Biochemist: The target is ribosomal protein L7/L12 from Allokutzneria, possibly just one domain of it, and the binder is a nanobody.

Target: MKIVPEGCDEFDVILLDAPGPRTPTLRIIREVTGWSIAEAREKIDNTPVLLLEATRKWRADQLKRRLADVGAKAEVRASE

Starting nanobody: EVQLVESGGGLVQAGGSLRLSCAASGRTNIIKNMGWFRQAPGKERTFVARIKWLSGSTYYADSVKGRFTISRDNAKNTVYLQMNSLKPEDTAIYYCAAKGVLVRGNTYDYWGQGTQVTVSS

Modelled complex:
Amino acid sequence: MKIVPEGCDEFDVILLDAPGPRTPTLRIIREVTGWSIAEAREKIDNTPVLLLEATRKWRADQLKRRLADVGAKAEVRASE
Amino acid sequence: EVQLVESGGGLVQAGGSLRLSCAASGRTNIIKNMGWFRQAPGKERTFVARIKWLSGSTYYADSVKGRFTISRDNAKNTVYLQMNSLKPEDTAIYYCAAKGVLVRGNTYDYWGQGTQVTVSS
């Protein structure tokens, strides 16, 4: 079934895994999502999880890079 | 695993209104968007509306634009379909569906069992 595309110049960031130190990862995730510490902790334990939706490529890439620097794995995908 | 349960279906006269609910449970962290589909007797299942989980961006089939409104309550992991100005051709089983964050394209992974909506003339 056909569904209208979600703008091809917008991007999502998906957290795939966070095996590294929890505190730095939680700080980054809470900064960009606004989640409580309890919410963010639960999300890290239940990957994959959507962190950002329909954002600019540069912002998505920056978040992926920041997460990678603290040992977390994320993926940037075109919004659909 | 995500489970979806629809409610709110029933019998209503043409011109009336009805509100459907779909509660998601289980691994709801993986939900990218949720939507509604419907299947009239003897017809194929067709798209009605969807809402993106984080942004709240909505999209509607032409046949329901201006009459139906999809909304969400993220705290309850629930999606609603407000159906106004109902017509007999809206008679169908309405299915809630969810798309996972890793799914590409127009495919939905998770489906509810459906709720009957019957619009009498």

Where is the site?

Structural biologist: It spans target strands carrying D12, I14, L16, V49 to E53, E75 and R77, and loops carrying W35, N46 to P48, S79 and E80. Numbering runs sequentially along each chain, without an antibody scheme. Every structure and binding outcome here is a prediction from modelling, not a measurement.

Biochemist: Nanobody K52, in CDR2, packs against target E53. How does K52Y compare with the starting design, our baseline?

Structural biologist: Binding is likely comparable, so the baseline stays. Tyrosine also lies against E53. Nanobody S55 loses its hydrogen bonds to E53, while N29 and K32 gain bonds to target L50 and S79, so the changes may cancel.

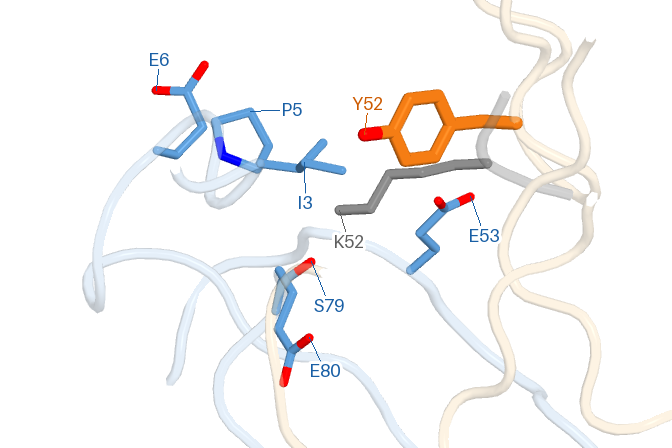
K52Y near target E53, S79 and E80, with the old side chain gray, the new one orange and target residues blue. Here and below, any dashes link polar atoms that lie close in one sampled model; some don't hold up in repeat predictions, and the text doesn't count them.

Biochemist: V101 in CDR3 rests on target P48. Is V101Y favourable or unfavourable?

Structural biologist: Unfavourable, by prediction. The mutant cannot be placed on the target with confidence. A long aromatic side chain may be too much for the space valine occupies.

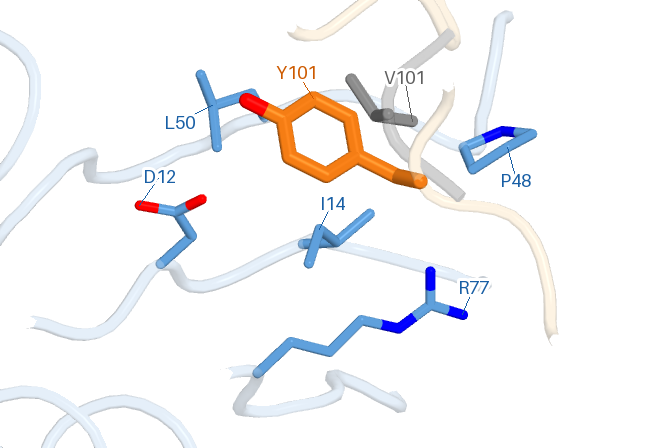
V101Y with target I14, P48 and L50.

Biochemist: R50 in CDR2 only grazes target I3. Is R50L deleterious?

Structural biologist: No, it is predicted to be neutral, and we keep R50. Leucine makes no lasting contact. Nanobody K52 gains a salt bridge to target E53 as S55 and N106 lose hydrogen bonds. The arginine apparently contributes little.

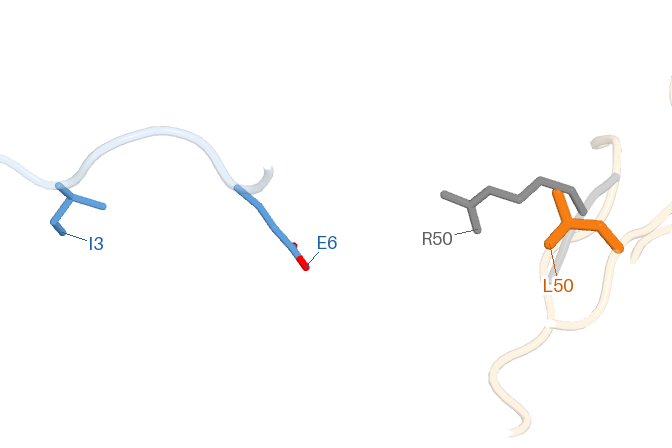
R50L with target I3 and E6.

Biochemist: Y59, also in CDR2, leans on target V4. What do you expect from Y59L?

Structural biologist: Binding much like the baseline's, so it is not adopted. Leucine does not stay in touch with the target, which suggests that the V4 contact is dispensable.

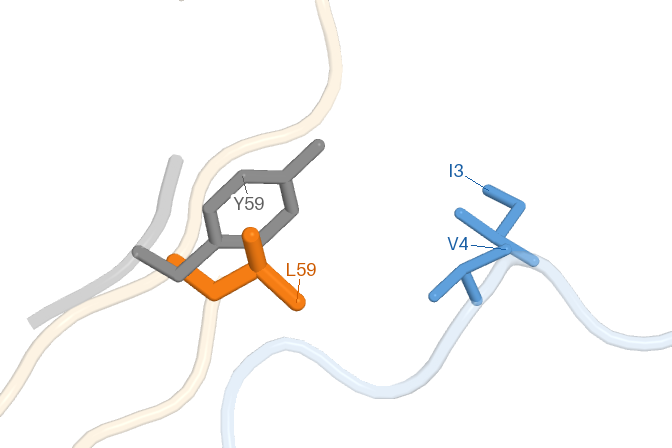
Y59L with target I3 and V4.

Biochemist: I30 in CDR1 packs against target P48, and V103 in CDR3 brushes R77. Are I30L and V103S favourable together?

Structural biologist: They are predicted to be, and this mutant becomes the baseline. L30 still covers P48, and S103 just reaches R77 and E80. Nanobody K52 gains a hydrogen bond to the E80 backbone, while N106 loses one to M1. Serine may suit those charged neighbours better, but neither mutation can be credited alone.

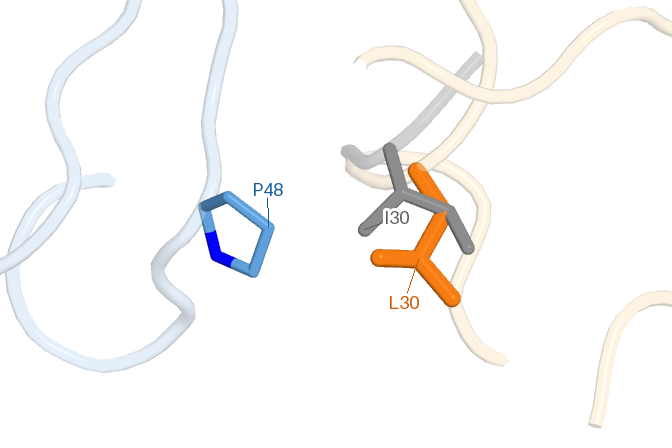
I30L with target P48.

Biochemist: L102 in CDR3 packs against target I14 and P48, and its backbone hydrogen-bonds to R77. Does L102N harm binding?

Structural biologist: Yes, it is expected to, and no reliable bound arrangement emerges. Asparagine is near leucine in size but polar, so it is probably a poor partner for those nonpolar side chains.

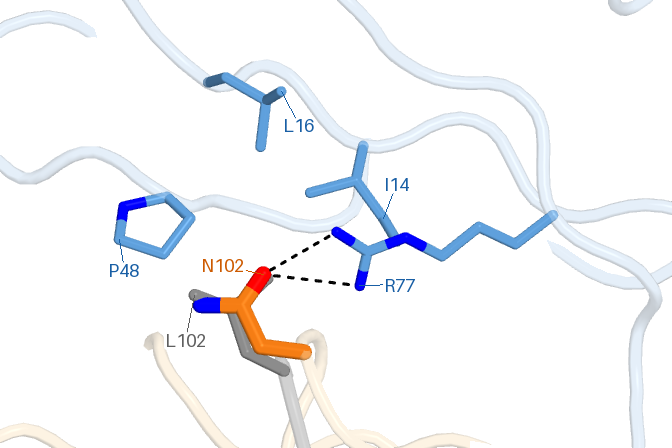
L102N with target I14, L16, P48 and R77.

Biochemist: How does L102F, replacing that same leucine over I14 and P48, compare with the baseline?

Structural biologist: Binding is likely improved, and we carry it forward. Phenylalanine keeps the leucine's contacts and adds packing against target L16 and R77. Several polar contacts elsewhere go, including the salt bridge from nanobody K32 to E80. Fuller coverage of the hydrophobic patch plausibly outweighs them.

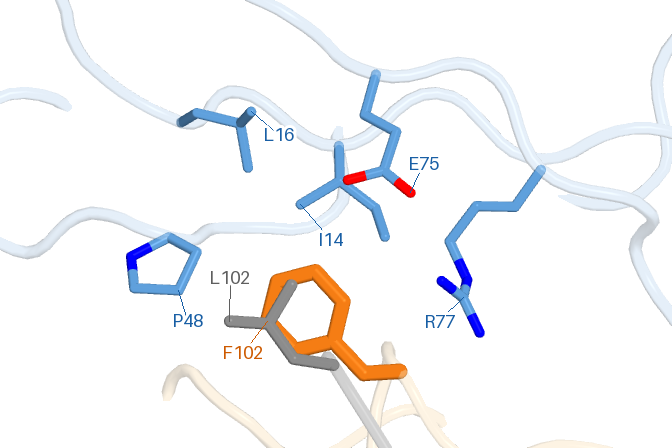
L102F with target I14, L16, P48 and R77.

Biochemist: So F102 now touches target I14, L16, P48 and R77. Is F102M favourable or unfavourable?

Structural biologist: The prediction is unfavourable, so F102 stays. Methionine reaches the same four residues and keeps the backbone bond, and nanobody K99 even gains a salt bridge to E80. The contacts alone don't explain the loss, though a flat, rigid ring may fit better than a flexible chain.

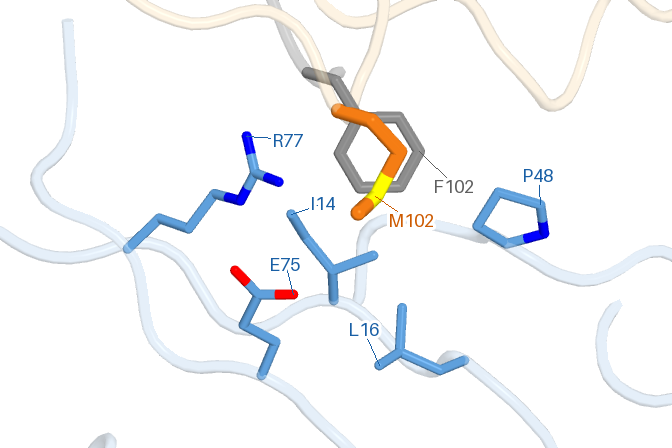
F102M with target I14, L16, P48 and R77.

Biochemist: N33 in CDR1 has no consistent contact with the target. Is N33A deleterious?

Structural biologist: No, it looks neutral in the model and is not kept. Alanine makes no lasting contact either, so trimming this side chain seems to cost little.

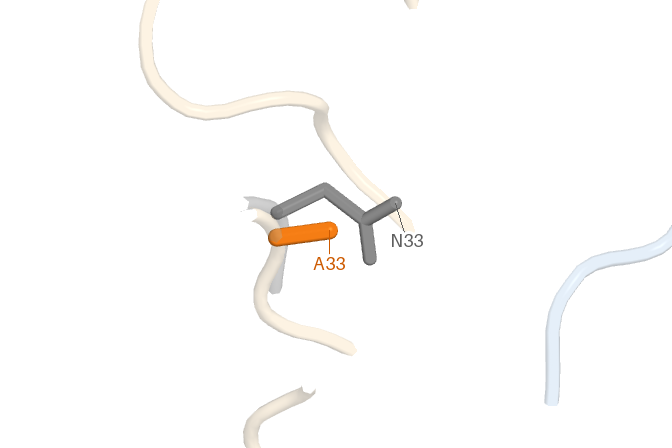
N33A, with no target residue close enough to draw.

Biochemist: In the current baseline, nanobody K52 lies against target E53, and V101 against I14. What is expected of K52P with V101Y?

Structural biologist: Greatly impaired binding, with no dependable placement on the target. V101Y was already unfavourable alone in an earlier baseline, and proline could distort CDR2, but its share of the loss is unknown.

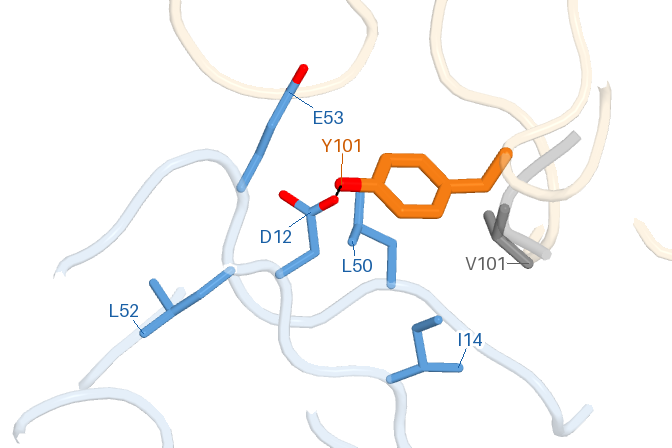
V101Y with target I14, L50 and L52.

Biochemist: Take V101, still against target I14, and make V101I. Favourable or unfavourable?

Structural biologist: Predicted favourable, making it the new baseline. Isoleucine keeps I14 and also reaches target P48, V49 and L50. One extra carbon seems to fill this hydrophobic space while preserving valine's branched shape, whereas tyrosine probably overfills it.

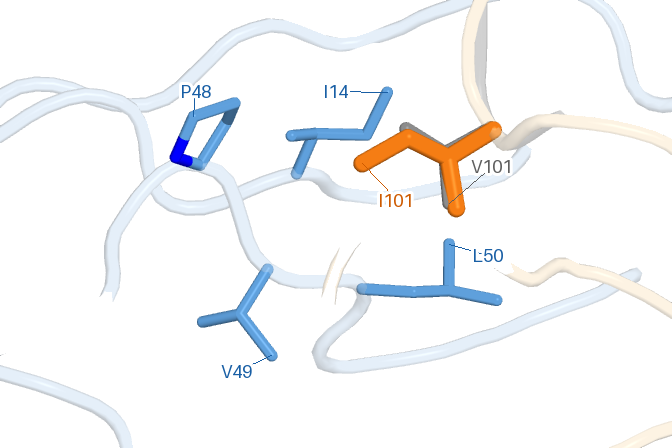
V101I with target I14, P48, V49 and L50.

Biochemist: L54 in CDR2 packs against target L50 and L52, and the backbone of G105 in CDR3 hydrogen-bonds to E80. Is L54W with G105A deleterious?

Structural biologist: Yes, severely so in the prediction. Tryptophan touches target W35 and L50 but loses L52, and alanine rests on E80 without the hydrogen bond. The ring may fit poorly, or the loop may need glycine's flexibility; this pair cannot tell us which.

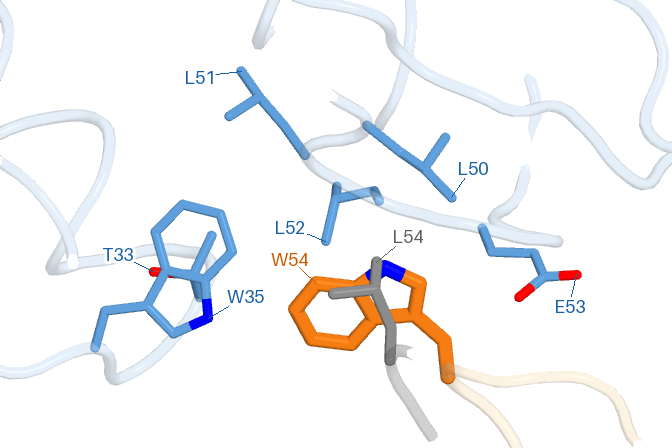
L54W with target W35, L50 and L52.

Biochemist: By now S55 in CDR2 has no stable contact with the target. How does S55T compare?

Structural biologist: Its modelled binding is comparable, so serine stays. Threonine also makes no lasting contact, and its extra methyl apparently finds nothing to pack against.

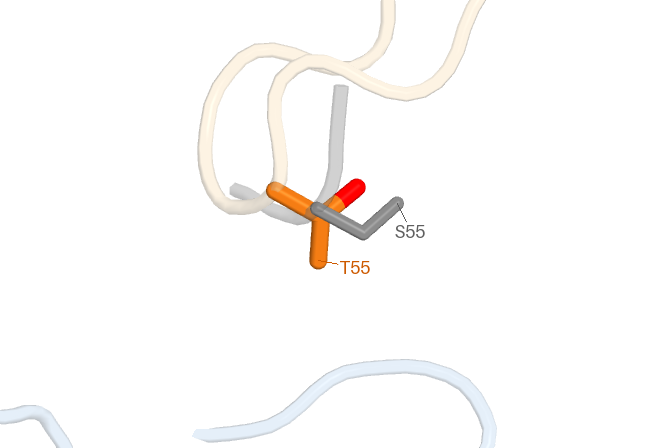
S55T, with no target residue within drawing range.

Biochemist: Nanobody I101 sits among target I14, P48, V49 and L50. Is I101D favourable or unfavourable?

Structural biologist: Strongly unfavourable, by prediction, and the complex can no longer be modelled confidently. Aspartate would give up the hydrophobic packing and put a charge among nonpolar groups, where shedding its water is probably costly.

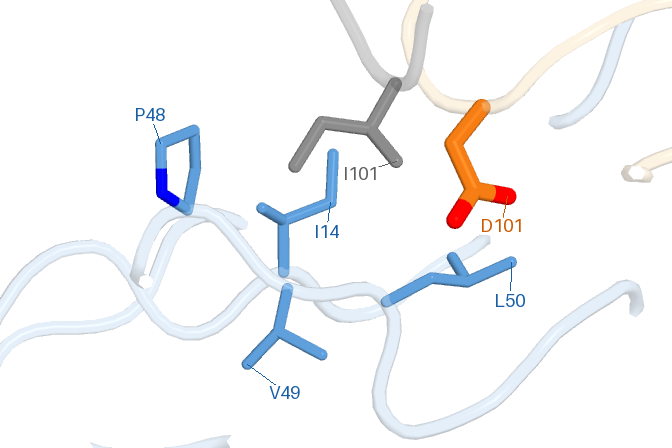
I101D with target I14, P48, V49 and L50.

Biochemist: Nanobody L54 covers target L50 and L52, while F102 covers I14, L16, P48 and R77. Does L54F with F102R hurt?

Structural biologist: Yes, a large loss of binding is predicted. F54 retains only L50. R102 keeps the backbone bond and forms a salt bridge with target E75, but loses the ring's packing and sits near R77's like charge. Nanobody I101 also comes off I14. The salt bridge seems a poor trade for hydrophobic contact, although either mutation could be responsible.

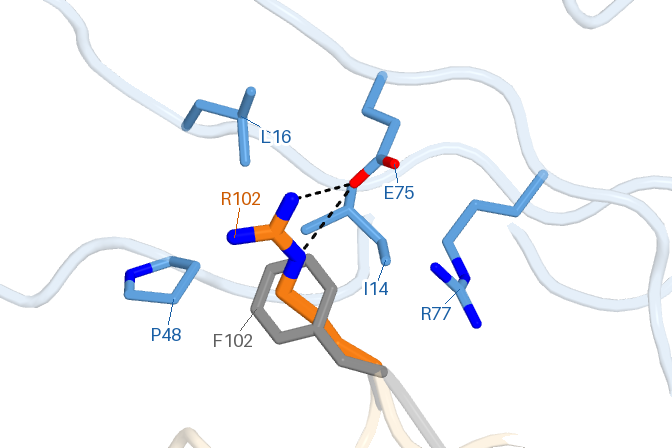
F102R with target I14, L16, E75 and R77.

Biochemist: Return to L54, on target L50 and L52, and G105, bonded to E80. What do you expect from L54H with G105P?

Structural biologist: Binding far below the baseline's. Histidine touches target W35 in place of both leucines, and proline, which has no backbone NH to donate, merely packs against E80. All three mutants replacing L54 lose the L52 contact, which is suggestive, but each carries a second mutation.

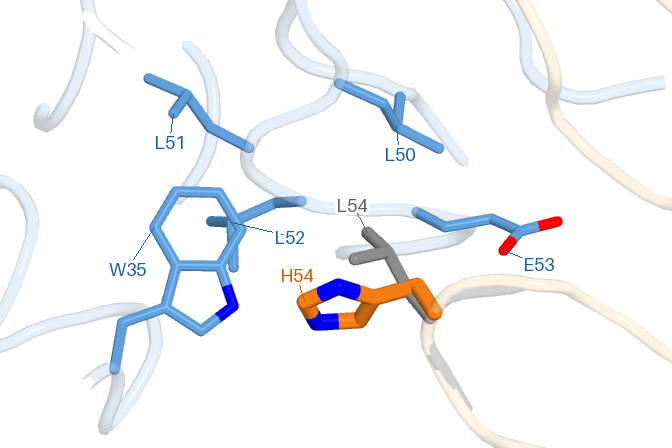
L54H with target W35, L50 and L52.

Biochemist: R104 in CDR3 now only skims target R77 and E80. Is R104K favourable or unfavourable?

Structural biologist: Neither; it is predicted to be neutral, and arginine stays. Lysine keeps the charge and the same glancing contacts, so little seems to depend on which basic residue sits here.

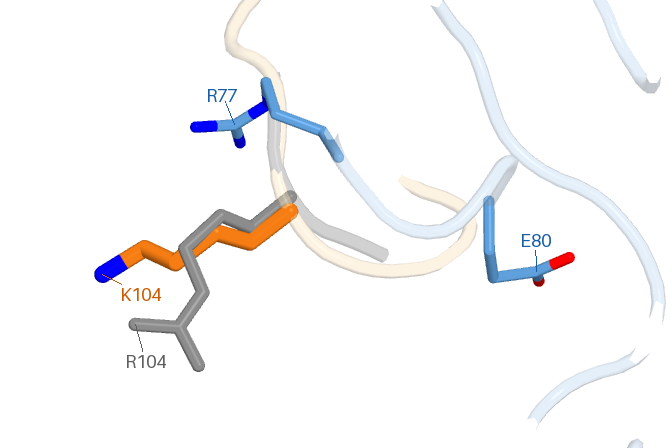
R104K with target R77 and E80.

Biochemist: M34 in CDR1 makes no persistent contact with the target. Is M34I deleterious?

Structural biologist: No, it is predicted to be advantageous and joins the baseline. Isoleucine makes no lasting contact either, so the interface offers no explanation. This position usually points into a nanobody's core and might help support the loops, but that is conjecture.

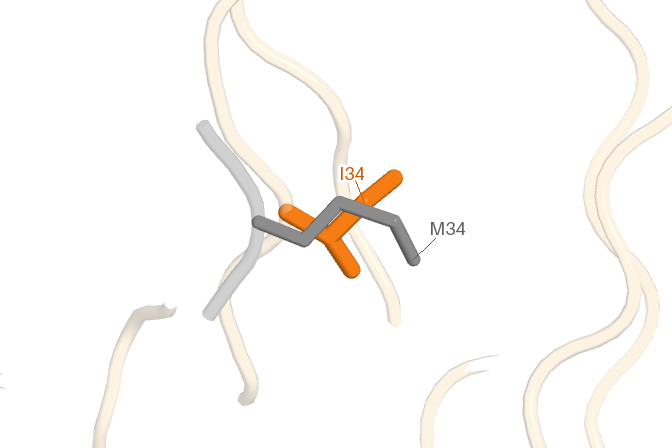
M34I, with no target residue near enough to show.

Biochemist: S103 in CDR3 lightly touches target R77. How does S103Q compare with the baseline?

Structural biologist: Binding is likely impaired, so we keep serine. Glutamine has no stable target contact. Losing so faint a touch hardly explains the result; the longer side chain might disturb the loop beside F102.

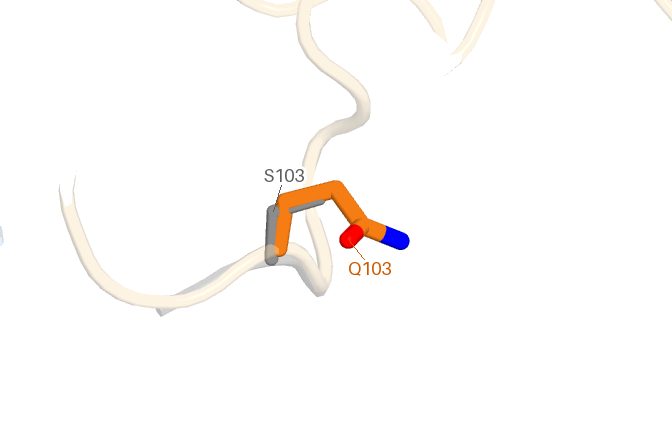
S103Q, with no target residue close enough to draw.

Biochemist: Which design comes out best overall?

Structural biologist: The one carrying I30L, M34I, V101I, L102F and V103S. Its predicted binding is far better than the starting nanobody's, and its interface is modelled with confidence.

Final nanobody: EVQLVESGGGLVQAGGSLRLSCAASGRTNLIKNIGWFRQAPGKERTFVARIKWLSGSTYYADSVKGRFTISRDNAKNTVYLQMNSLKPEDTAIYYCAAKGIFSRGNTYDYWGQGTQVTVSS

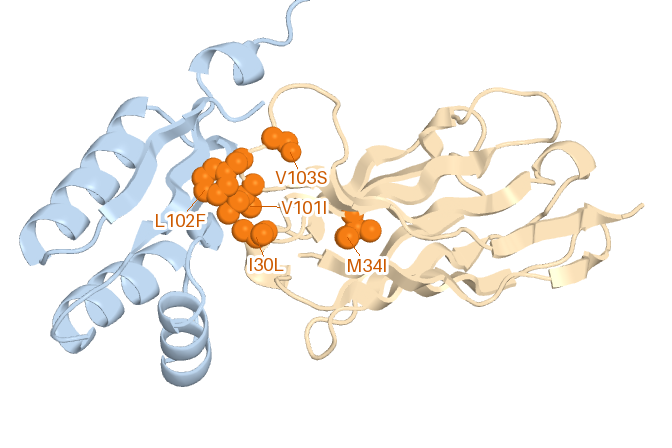
The final complex, with the target pale blue, the nanobody pale orange and side chains that differ from the start as orange spheres.

Biochemist: What does this target want from a binder?

Structural biologist: The predictions chiefly favour well-fitted hydrophobic side chains in CDR3. Nanobody position 101 prefers isoleucine, against target I14, P48, V49 and L50. Position 102 prefers phenylalanine, against I14, L16, P48 and R77, with its backbone bonded to R77.

Around them, nanobody L30 covers target P48, and L54 covers W35, L50 and L52. Polar contacts complete the modelled interface: nanobody N29 hydrogen-bonds to the backbone of N46 and P48, while K32 and K52 form salt bridges with D12 and E53, though tyrosine is tolerated at 52. Away from the main contacts, the predictions favour isoleucine at 34 and serine over glutamine at 103.

They argue against tyrosine or aspartate at 101, and against asparagine, methionine or probably arginine at 102. Rings at 54 and replacements for G105 also look risky, although that evidence comes only from double mutants.